# Side-chain swaps in a nanobody against an Actinoplanes histidine kinase

The target was a multi-sensor hybrid histidine kinase from Actinoplanes, possibly a single domain of it.

Target sequence: MPGEEHRRGIRARLDEIGGTEHPGPGRALVARLLRSYVTKTPPGIDRLAELCRAGDVEGVRDQAHALKGSATNLGVTALAVLFAELESAARAGRLPRTDALLSQVRATYEEVAPVCTRLAEELEGPAAP

Starting nanobody, numbered sequentially along the chain: QVQLQESGGGLVQPGGSLRLSCAASGGTIRNTFLSWVRQAPGEGREWVSSIDDDSGRTFYADSVKGRFTIARDNVKNTLYLLMDSLKSDDTAVYYCAKLDSDSVNINDVHWGQGTQVTVSS

In silico complex, binder last:
């Protein structure tokens, strides 16, 4: 199911982050990255939608690129693919009439966000404030 | 450009205590996620403790719980690690690390230069 596929992709990427290319930053840092993603992605998607409505092709390219980068960094492949489609269209000088694609982005985010939150909670454990 | 400088390391006998400091310059520690990570000779890096300014939460590795205390002073722009009941297994270089709380990229972590802690009789 989509939730399980999202979880597998995210977990695989997080294992890479905790592994060979950086000092072992620990579970808490990885959880922080997931929580930041949940906080920042909704306003990022809103900005993307505003740029699409304004016909700002360069703005869409840059925002889609940034959102793709964040999704890729955390293994959120389903969103990364959608943002790459928007970025590619904008690079070709075409601003998609984007209601369906943005609806798909938002629906996919609704699937992904609880997965990110649950993974963050698991990594943090029962730490007190 | 943020710079992190650790200090307070040294040679201490088992059961002793040390306070490590990590002073930040070129950027604030406010709204950041701060960590201590250590590396023993011939081993990989081991996460020790973290503190999140946004939530106020602190986190500790099981190996240090009850013995170490992480703290931050936003006015002095400094992170601390209070280490009590030190054991030989705590011998390592201790690094501080800083990540802005709104970052989603592991490559945005800033690392210090490290300070040596040696626990030996």
């Amino acid at each position: 199911m989509p939730g399980e596929e999202h979880r597998r992709g995210i977990r695989a990427r997080l294992d890479e982050i905790g592994g060979t290319e950086h000092p072992g930053p620990g579970r808490a840092l990885v959880a922080r990255l997931l929580r930041s993603y949940v906080t920042k992605t909704p306003p990022g998607i809103d900005r993307l939608a505003e740029l699409c409505r304004a016909g700002d092709v360069e703005g869409v390219r840059d925002q889609a690129h940034a959102l793709k980068g964040s999704a890729t960094n955390l293994g959120v492949t389903a969103l990364a693919v959608l943002f790459a489609e928007l970025e590619s269209a904008a690079r070709a000088g075409r601003l998609p009439r984007t209601d369906a694609l943005l609806s798909q982005v938002r629906a996919t985010y609704e699937e992904v966000a609880p997965v990110c939150t649950r993974l963050a909670e698991e990594l943090e454990g029962p730490a007190a404030p | 450009q943020v710079q992190l400088q650790e200090s307070g390391g040294g040679l201490v006998q088992p059961g002793g205590s040390l306070r490590l400091s990590c002073a930040a310059s070129g950027g604030t520690i406010r709204n950041t996620f701060l960590s201590w990570v250590r590396q023993a000779p011939g081993e990989g890096r081991e996460w020790v403790s973290s503190i999140d300014d946004d939530s106020g939460r602190t986190f500790y590795a099981d190996s240090v719980k009850g013995r170490f205390t992480i703290a931050r002073d936003n006015v002095k722009n400094t992170l601390y690690l209070l280490m009590d009941s030190l054991k030989s297994d705590d011998t390592a270089v201790y690094y501080c690390a800083k990540l802005d709380s709104d970052s989603v990229n592991i490559n945005d972590v800033h690392w210090g230069q490290g300070t040596q802690v040696t626990v030996s009789s």

All structures and binding outcomes were computational predictions, and none was checked by experiment.

## Val104Gln

Binder Val104, in CDR3, lay against target Ser36, Tyr37 and Ser70 and made a backbone hydrogen bond to target Asn73. With glutamine there, the predicted grip loosened greatly. No reliable bound arrangement emerged, suggesting that the longer polar side chain did not fit. The starting sequence remained the working design.

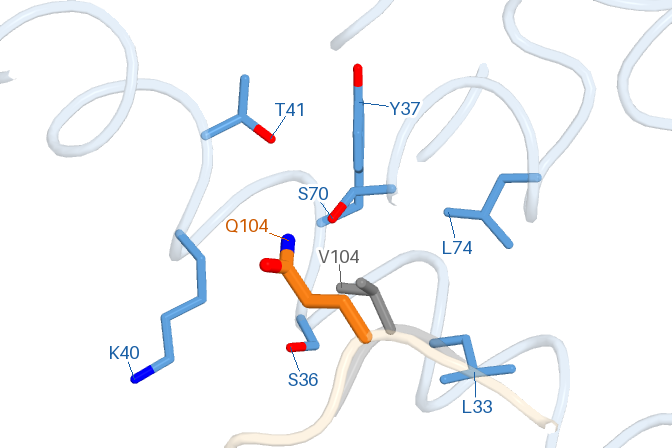
Val104Gln, with the old side chain in gray, the new one in orange and target residues, including Ser36, Tyr37 and Ser70, in blue. Only one of the repeated predictions is pictured each time, with dashes for its possible hydrogen bonds; only those that persist from model to model count as bonds in the text.

## Phe59Asn

Binder Phe59, in CDR2, rested on target Ala28 and Glu124. The swap to asparagine was predicted to cause a large loss of affinity and was dropped. The mutant could not be placed with confidence, perhaps because a small amide could not cover the same surface as the ring.

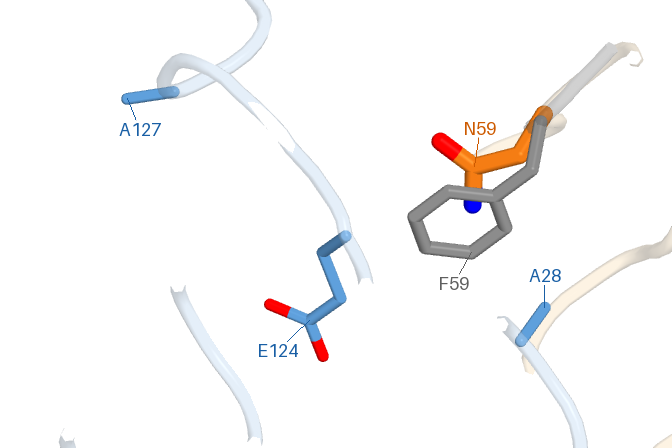
Phe59Asn beside target Ala28, Glu124 and Ala127.

## Phe59His

Histidine was next placed at the same binder position over target Ala28 and Glu124. This form was predicted to grip far less tightly, so Phe59 stayed. Its placement was also uncertain, which suggested that the site needed the size or hydrophobicity of phenylalanine as well as its flat shape.

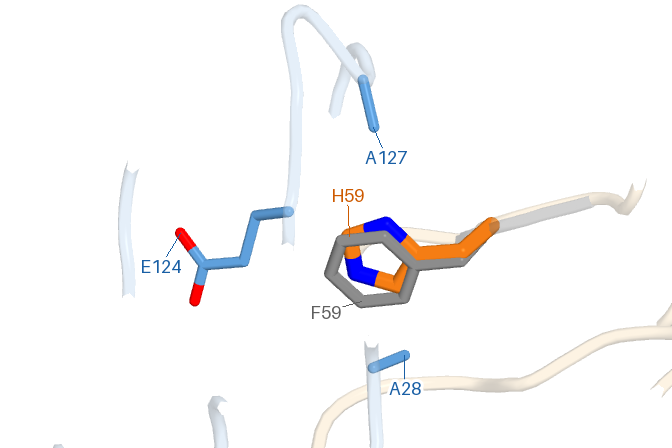
Phe59His laid onto the earlier design's pose, with target Ala28, Glu124 and Ala127.

## Val109Met

Binder Val109, in CDR3, only grazed target Leu29. Under Val109Met, the modelled interface became neither clearly stronger nor weaker, and the swap was not kept. Met109 and binder Trp47 gained contact with Leu29, but binder Leu99 lost it, and binder Arg57 lost its salt bridge to target Glu124. Gains and losses may have cancelled.

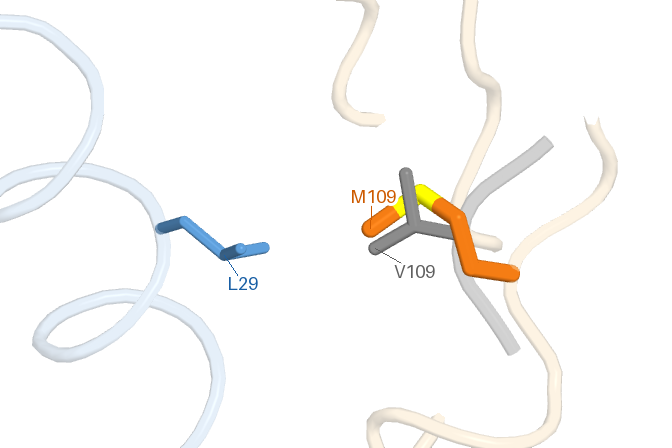
Val109Met beside target Leu29.

## Phe33Tyr

Binder Phe33, in CDR1, sat against target Ala28, Leu29 and Arg32. Tyrosine was modelled here and appeared to impair binding severely, so it was discarded. No dependable complex resulted. The added hydroxyl may have lacked room or a hydrogen-bonding partner.

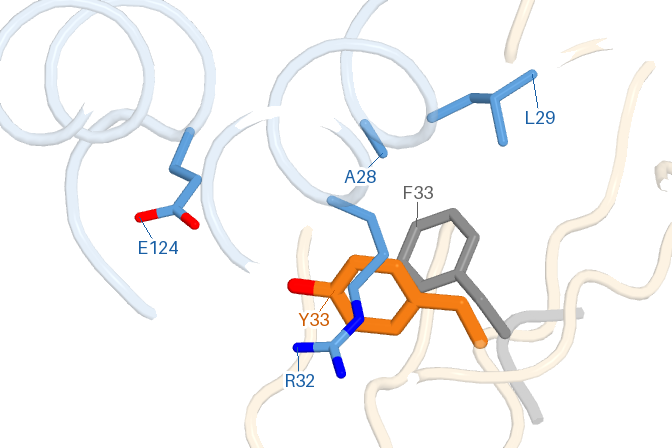
Phe33Tyr with target Ala28, Leu29, Arg32 and Glu124.

## Asp102Asn and Ile106Thr

This mutant changed two CDR3 residues: Asp102, which touched target Lys40, and Ile106, which contacted target Ile17, Pro25, Leu29 and Leu33. The predicted consequence for complex formation was a large loss, and neither swap was retained. The binder had no well-defined position. Threonine plausibly suited the hydrophobic patch poorly, but its effect could not be separated from the removal of a negative charge near Lys40.

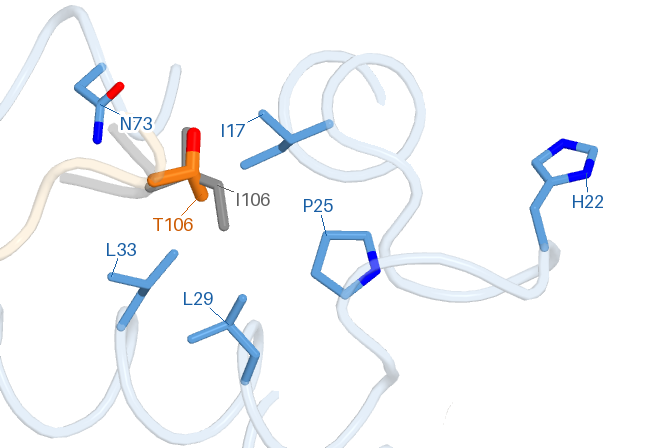
Ile106Thr with target residues including Ile17, Pro25, Leu29 and Leu33.

## Asn105Leu

Binder Asn105, in CDR3, made only glancing contact with target Leu33 and Asn73. With leucine, the computed grip loosened, and the working design stood. Leu105 settled against Asn73, but binder Ile106 lost target Leu29, and the salt bridge to target Arg32 passed from binder Asp52 to Asp53. The local gain may have come at the cost of the surrounding fit.

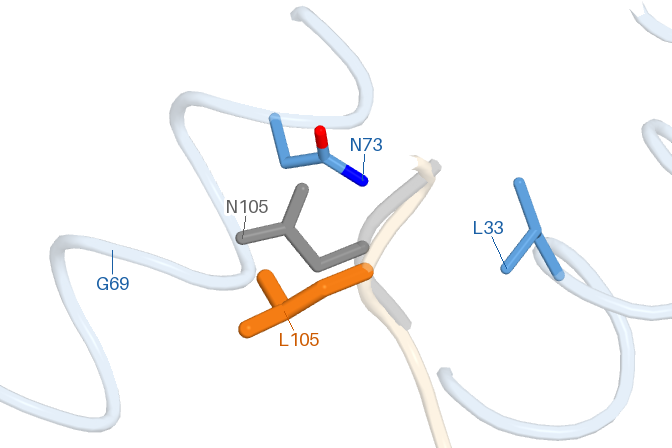
Asn105Leu with target Leu33, Gly69 and Asn73.

## Ser101Asp

Binder Ser101, in CDR3, hydrogen-bonded through its backbone to target Arg32 and Ser36. Aspartate made no real difference to predicted affinity and was not adopted. Both bonds persisted, and binder Val109 gained packing against target Leu29. Contacts made by the main chain probably left some freedom in the choice of side chain.

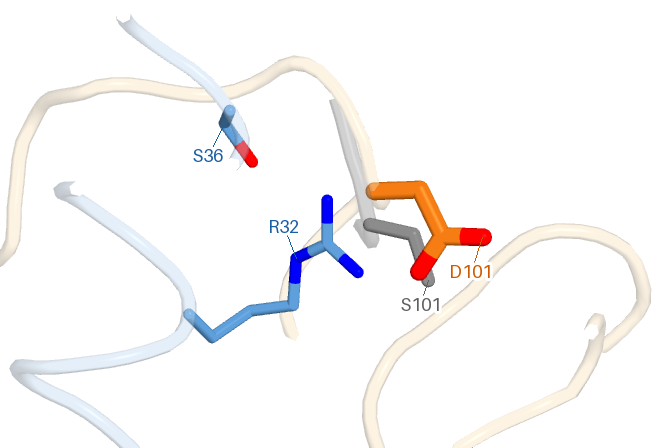
Ser101Asp with target Arg32 and Ser36.

## Asn107Tyr

Binder Asn107, in CDR3, had no persistent contact with the target. The tyrosine form was predicted to grip less tightly and was set aside. Tyr107 found no steady partner either, and the backbone bond from binder Ser101 to target Arg32 disappeared. These contacts did not clearly explain the decline.

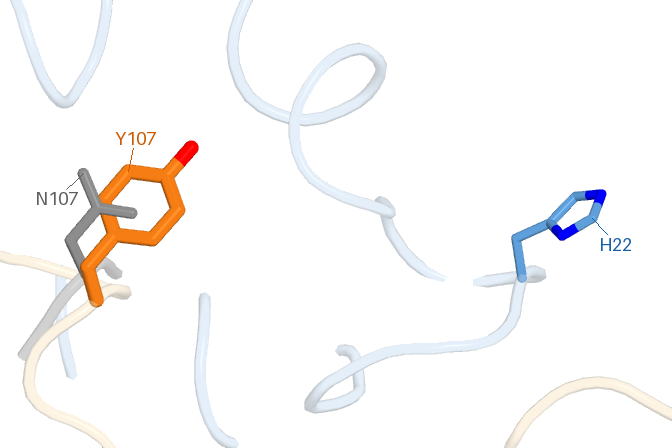
Asn107Tyr with target His22.

## Ile106Leu

Binder Ile106, on the patch formed by target Ile17, Pro25, Leu29 and Leu33, was swapped for its isomer leucine. Under this swap the modelled interface became weaker, so isoleucine stayed. Leu106 kept the rest of the patch but lost Pro25, and binder Ser101 again lost its bond to target Arg32. Side-chain shape appeared to matter here in addition to hydrophobicity.

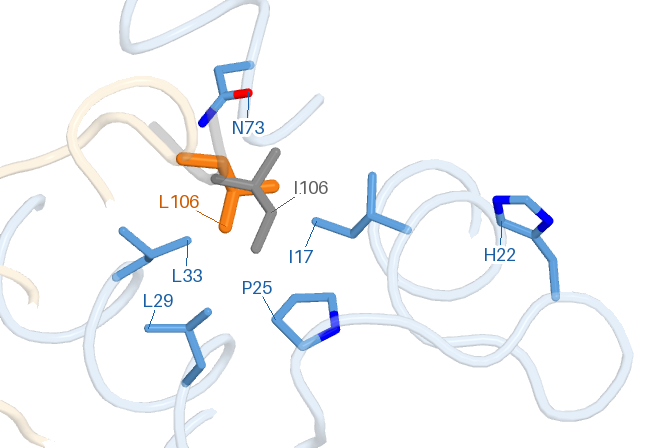
Ile106Leu with target residues including Ile17, Pro25, Leu29 and Leu33.

## Ser50Met

Binder Ser50, in CDR2, brushed target Ala28. When methionine was modelled, it appeared to impair binding greatly and was rejected. The mutant had no trustworthy placement, possibly because the long side chain crowded a region where binder Phe33 and Phe59 already met the target.

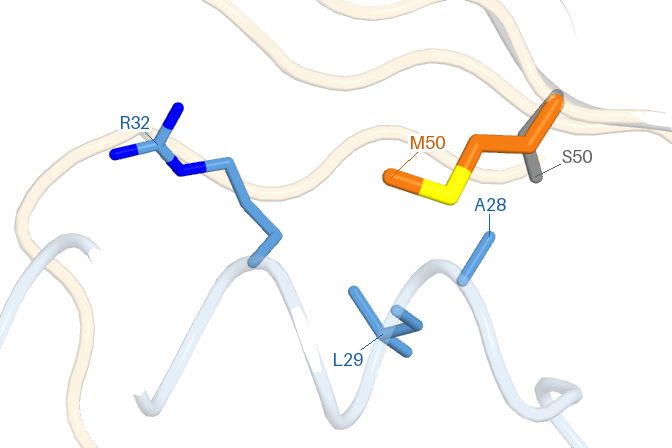
Ser50Met laid onto the earlier design's pose, with target Ala28, Leu29 and Arg32.

## Ser103Asn

Binder Ser103, in CDR3, made a backbone hydrogen bond to target Ser36. The computed effect of asparagine on complex formation was a large loss, and serine was retained. The bound arrangement was too uncertain to interpret, although a bulkier residue might have distorted this stretch of the loop.

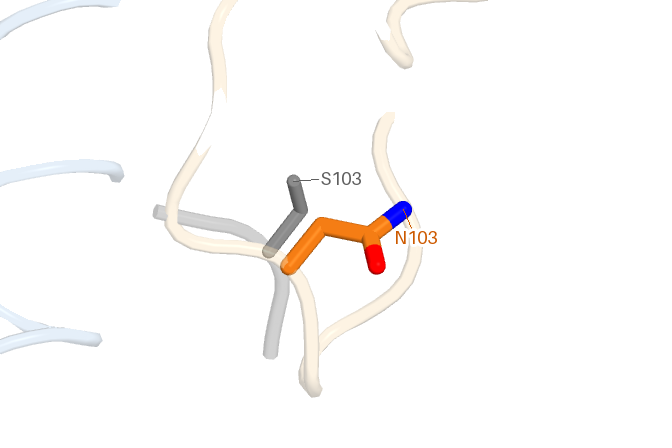
Ser103Asn, with no target residue near enough to be drawn.

## Asn105Asp and Val109Leu

Two lightly engaged CDR3 residues were swapped together: Asn105, near target Leu33 and Asn73, and Val109, near target Leu29. The predicted grip tightened, and this mutant became the working design.

Asp105 now lay against Asn73 and Leu109 against Leu29. Binder Arg57 no longer sat close to the like charge of target Arg35, while binder Ser101 lost its bond to target Arg32, so that bond was evidently dispensable. Closer packing and reduced repulsion may both have helped, but neither swap could be credited alone.

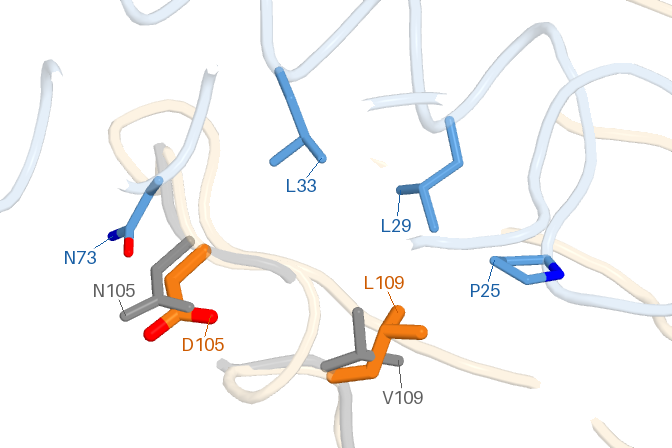
Asn105Asp and Val109Leu with target Pro25, Leu29, Leu33 and Asn73.

## Ser103Arg

In the new working design, the backbone of binder Ser103 still bonded to target Ser36. Arginine brought a predicted loss of affinity and was not carried forward. Arg103 only skimmed target Leu33 and Ser36, without the hydrogen bond, and binder Val104 lost a contact with target Leu74. The larger residue probably shifted the loop on the target helix.

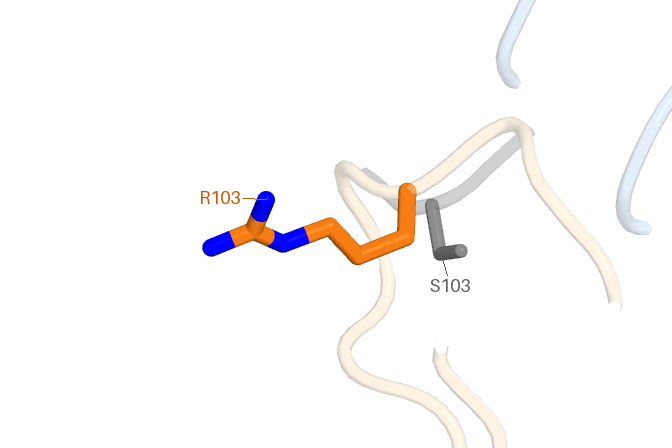
Ser103Arg, with no target residue within drawing distance.

## Ser103Asn alongside Asp105 and Leu109

Asparagine again replaced binder Ser103, the partner of target Ser36, this time in the updated background. This form was predicted to grip far less tightly, leaving the working design unchanged. As with arginine, the Ser36 bond and the contact between binder Val104 and target Leu74 vanished. Binder Leu99 also left target Leu29, and new contacts with target Glu124 and Asn73 did not compensate. The position appeared to need a very small residue.

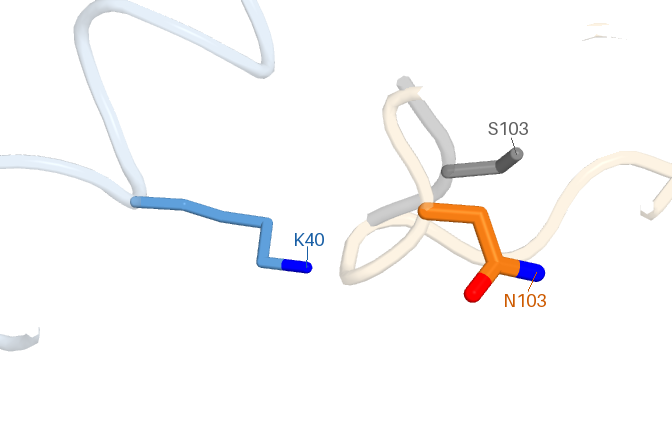
Ser103Asn with target Lys40.

## Val104Thr

Binder Val104, by now nestled among target Ser36, Tyr37, Ser70 and Leu74, was swapped for threonine. Under this swap the modelled interface became stronger, and the mutant became the working design. Thr104 kept all those contacts except Leu74 and added a hydrogen bond to Ser70. Unlike glutamine, threonine offered a polar group within the compact, branched shape of valine, which probably explained their opposite results.

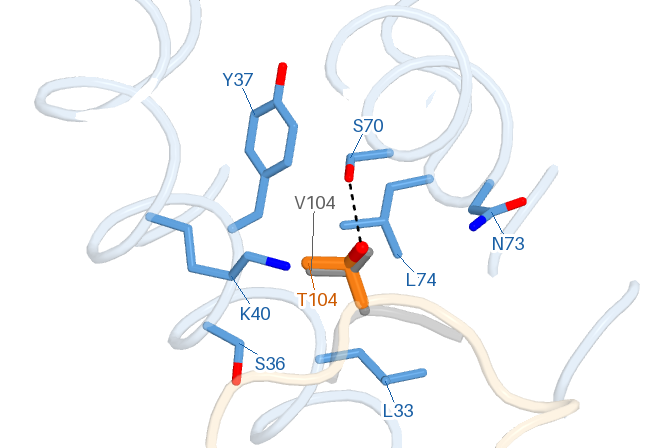
Val104Thr with target residues including Ser36, Tyr37, Ser70 and Leu74.

## Ile106Phe

Binder Ile106 still spanned target Ile17, Pro25, Leu29 and Leu33. Phenylalanine was modelled in its place, appeared to impair binding and was dropped. Of that patch the ring retained only Ile17, and binder Asp105 lost target Asn73. A large, rigid side chain seemed unable to follow the surface as isoleucine had.

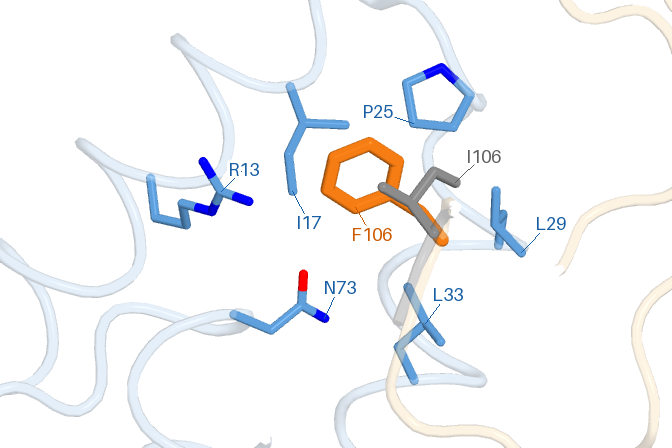
Ile106Phe with target residues including Ile17, Pro25, Leu29, Leu33 and Asn73.

## Ser101Gln

Binder Ser101, whose backbone now bonded only to target Ser36, was swapped for glutamine. The predicted consequence for complex formation was a gain, and the swap was kept. Gln101 preserved that bond, and binder Thr104 gained contact with target Lys40. Glutamine itself acquired no new partner, so the benefit may have come from a small adjustment of the loop.

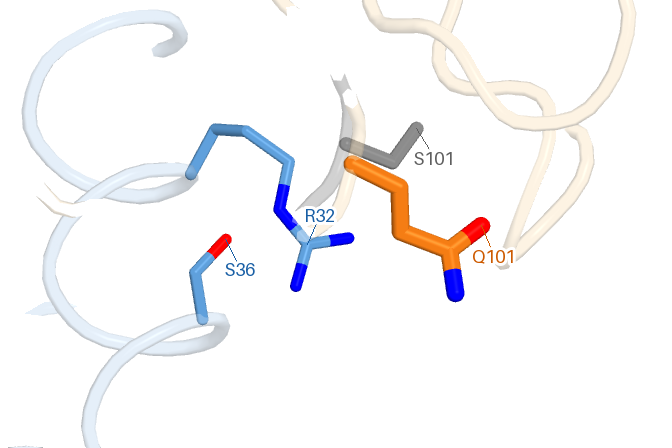
Ser101Gln with target Arg32 and Ser36.

## The resulting design and the target's preferences

The best design carried Ser101Gln, Val104Thr, Asn105Asp and Val109Leu, all in CDR3. Its interface was modelled with confidence, and its predicted binding was far better than that of the starting nanobody.

Final sequence: QVQLQESGGGLVQPGGSLRLSCAASGGTIRNTFLSWVRQAPGEGREWVSSIDDDSGRTFYADSVKGRFTIARDNVKNTLYLLMDSLKSDDTAVYYCAKLDQDSTDINDLHWGQGTQVTVSS

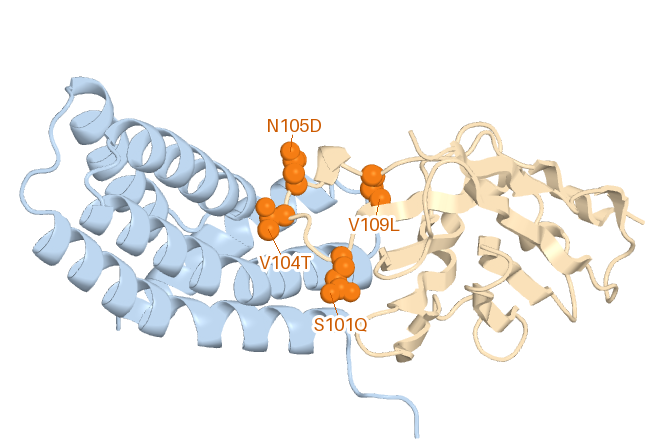
The whole final complex, with the target in pale blue, the binder in pale orange and the side chains that differed from the start as orange spheres.

The predictions favored a closely fitted hydrophobic core. Binder Phe33 and Phe59 covered target Ala28 and its surroundings, Leu99 and Leu109 met target Leu29, and Ile106 spanned target Ile17, Leu29 and Leu33. Around this core, binder Asp52 and Asp54 formed salt bridges with target Arg32, as did binder Arg57 with target Glu124, although these charged positions were never varied.

Along CDR3, the predictions favored backbone hydrogen bonds from positions 101 to 103 to target Ser36 and Lys40, with glutamine at 101 and a small serine at 103. Position 104 did best with a compact side chain able to hydrogen-bond to target Ser70. Asp105, against target Asn73, was favored in combination with Leu109.

The predictions argued against more polar replacements for binder Phe33 or Phe59, a differently shaped side chain at 106, leucine at 105, and added bulk at 50, 103, 104 or 107. Overall, they favored preserving the core and making modest changes in the CDR3 residues beside it.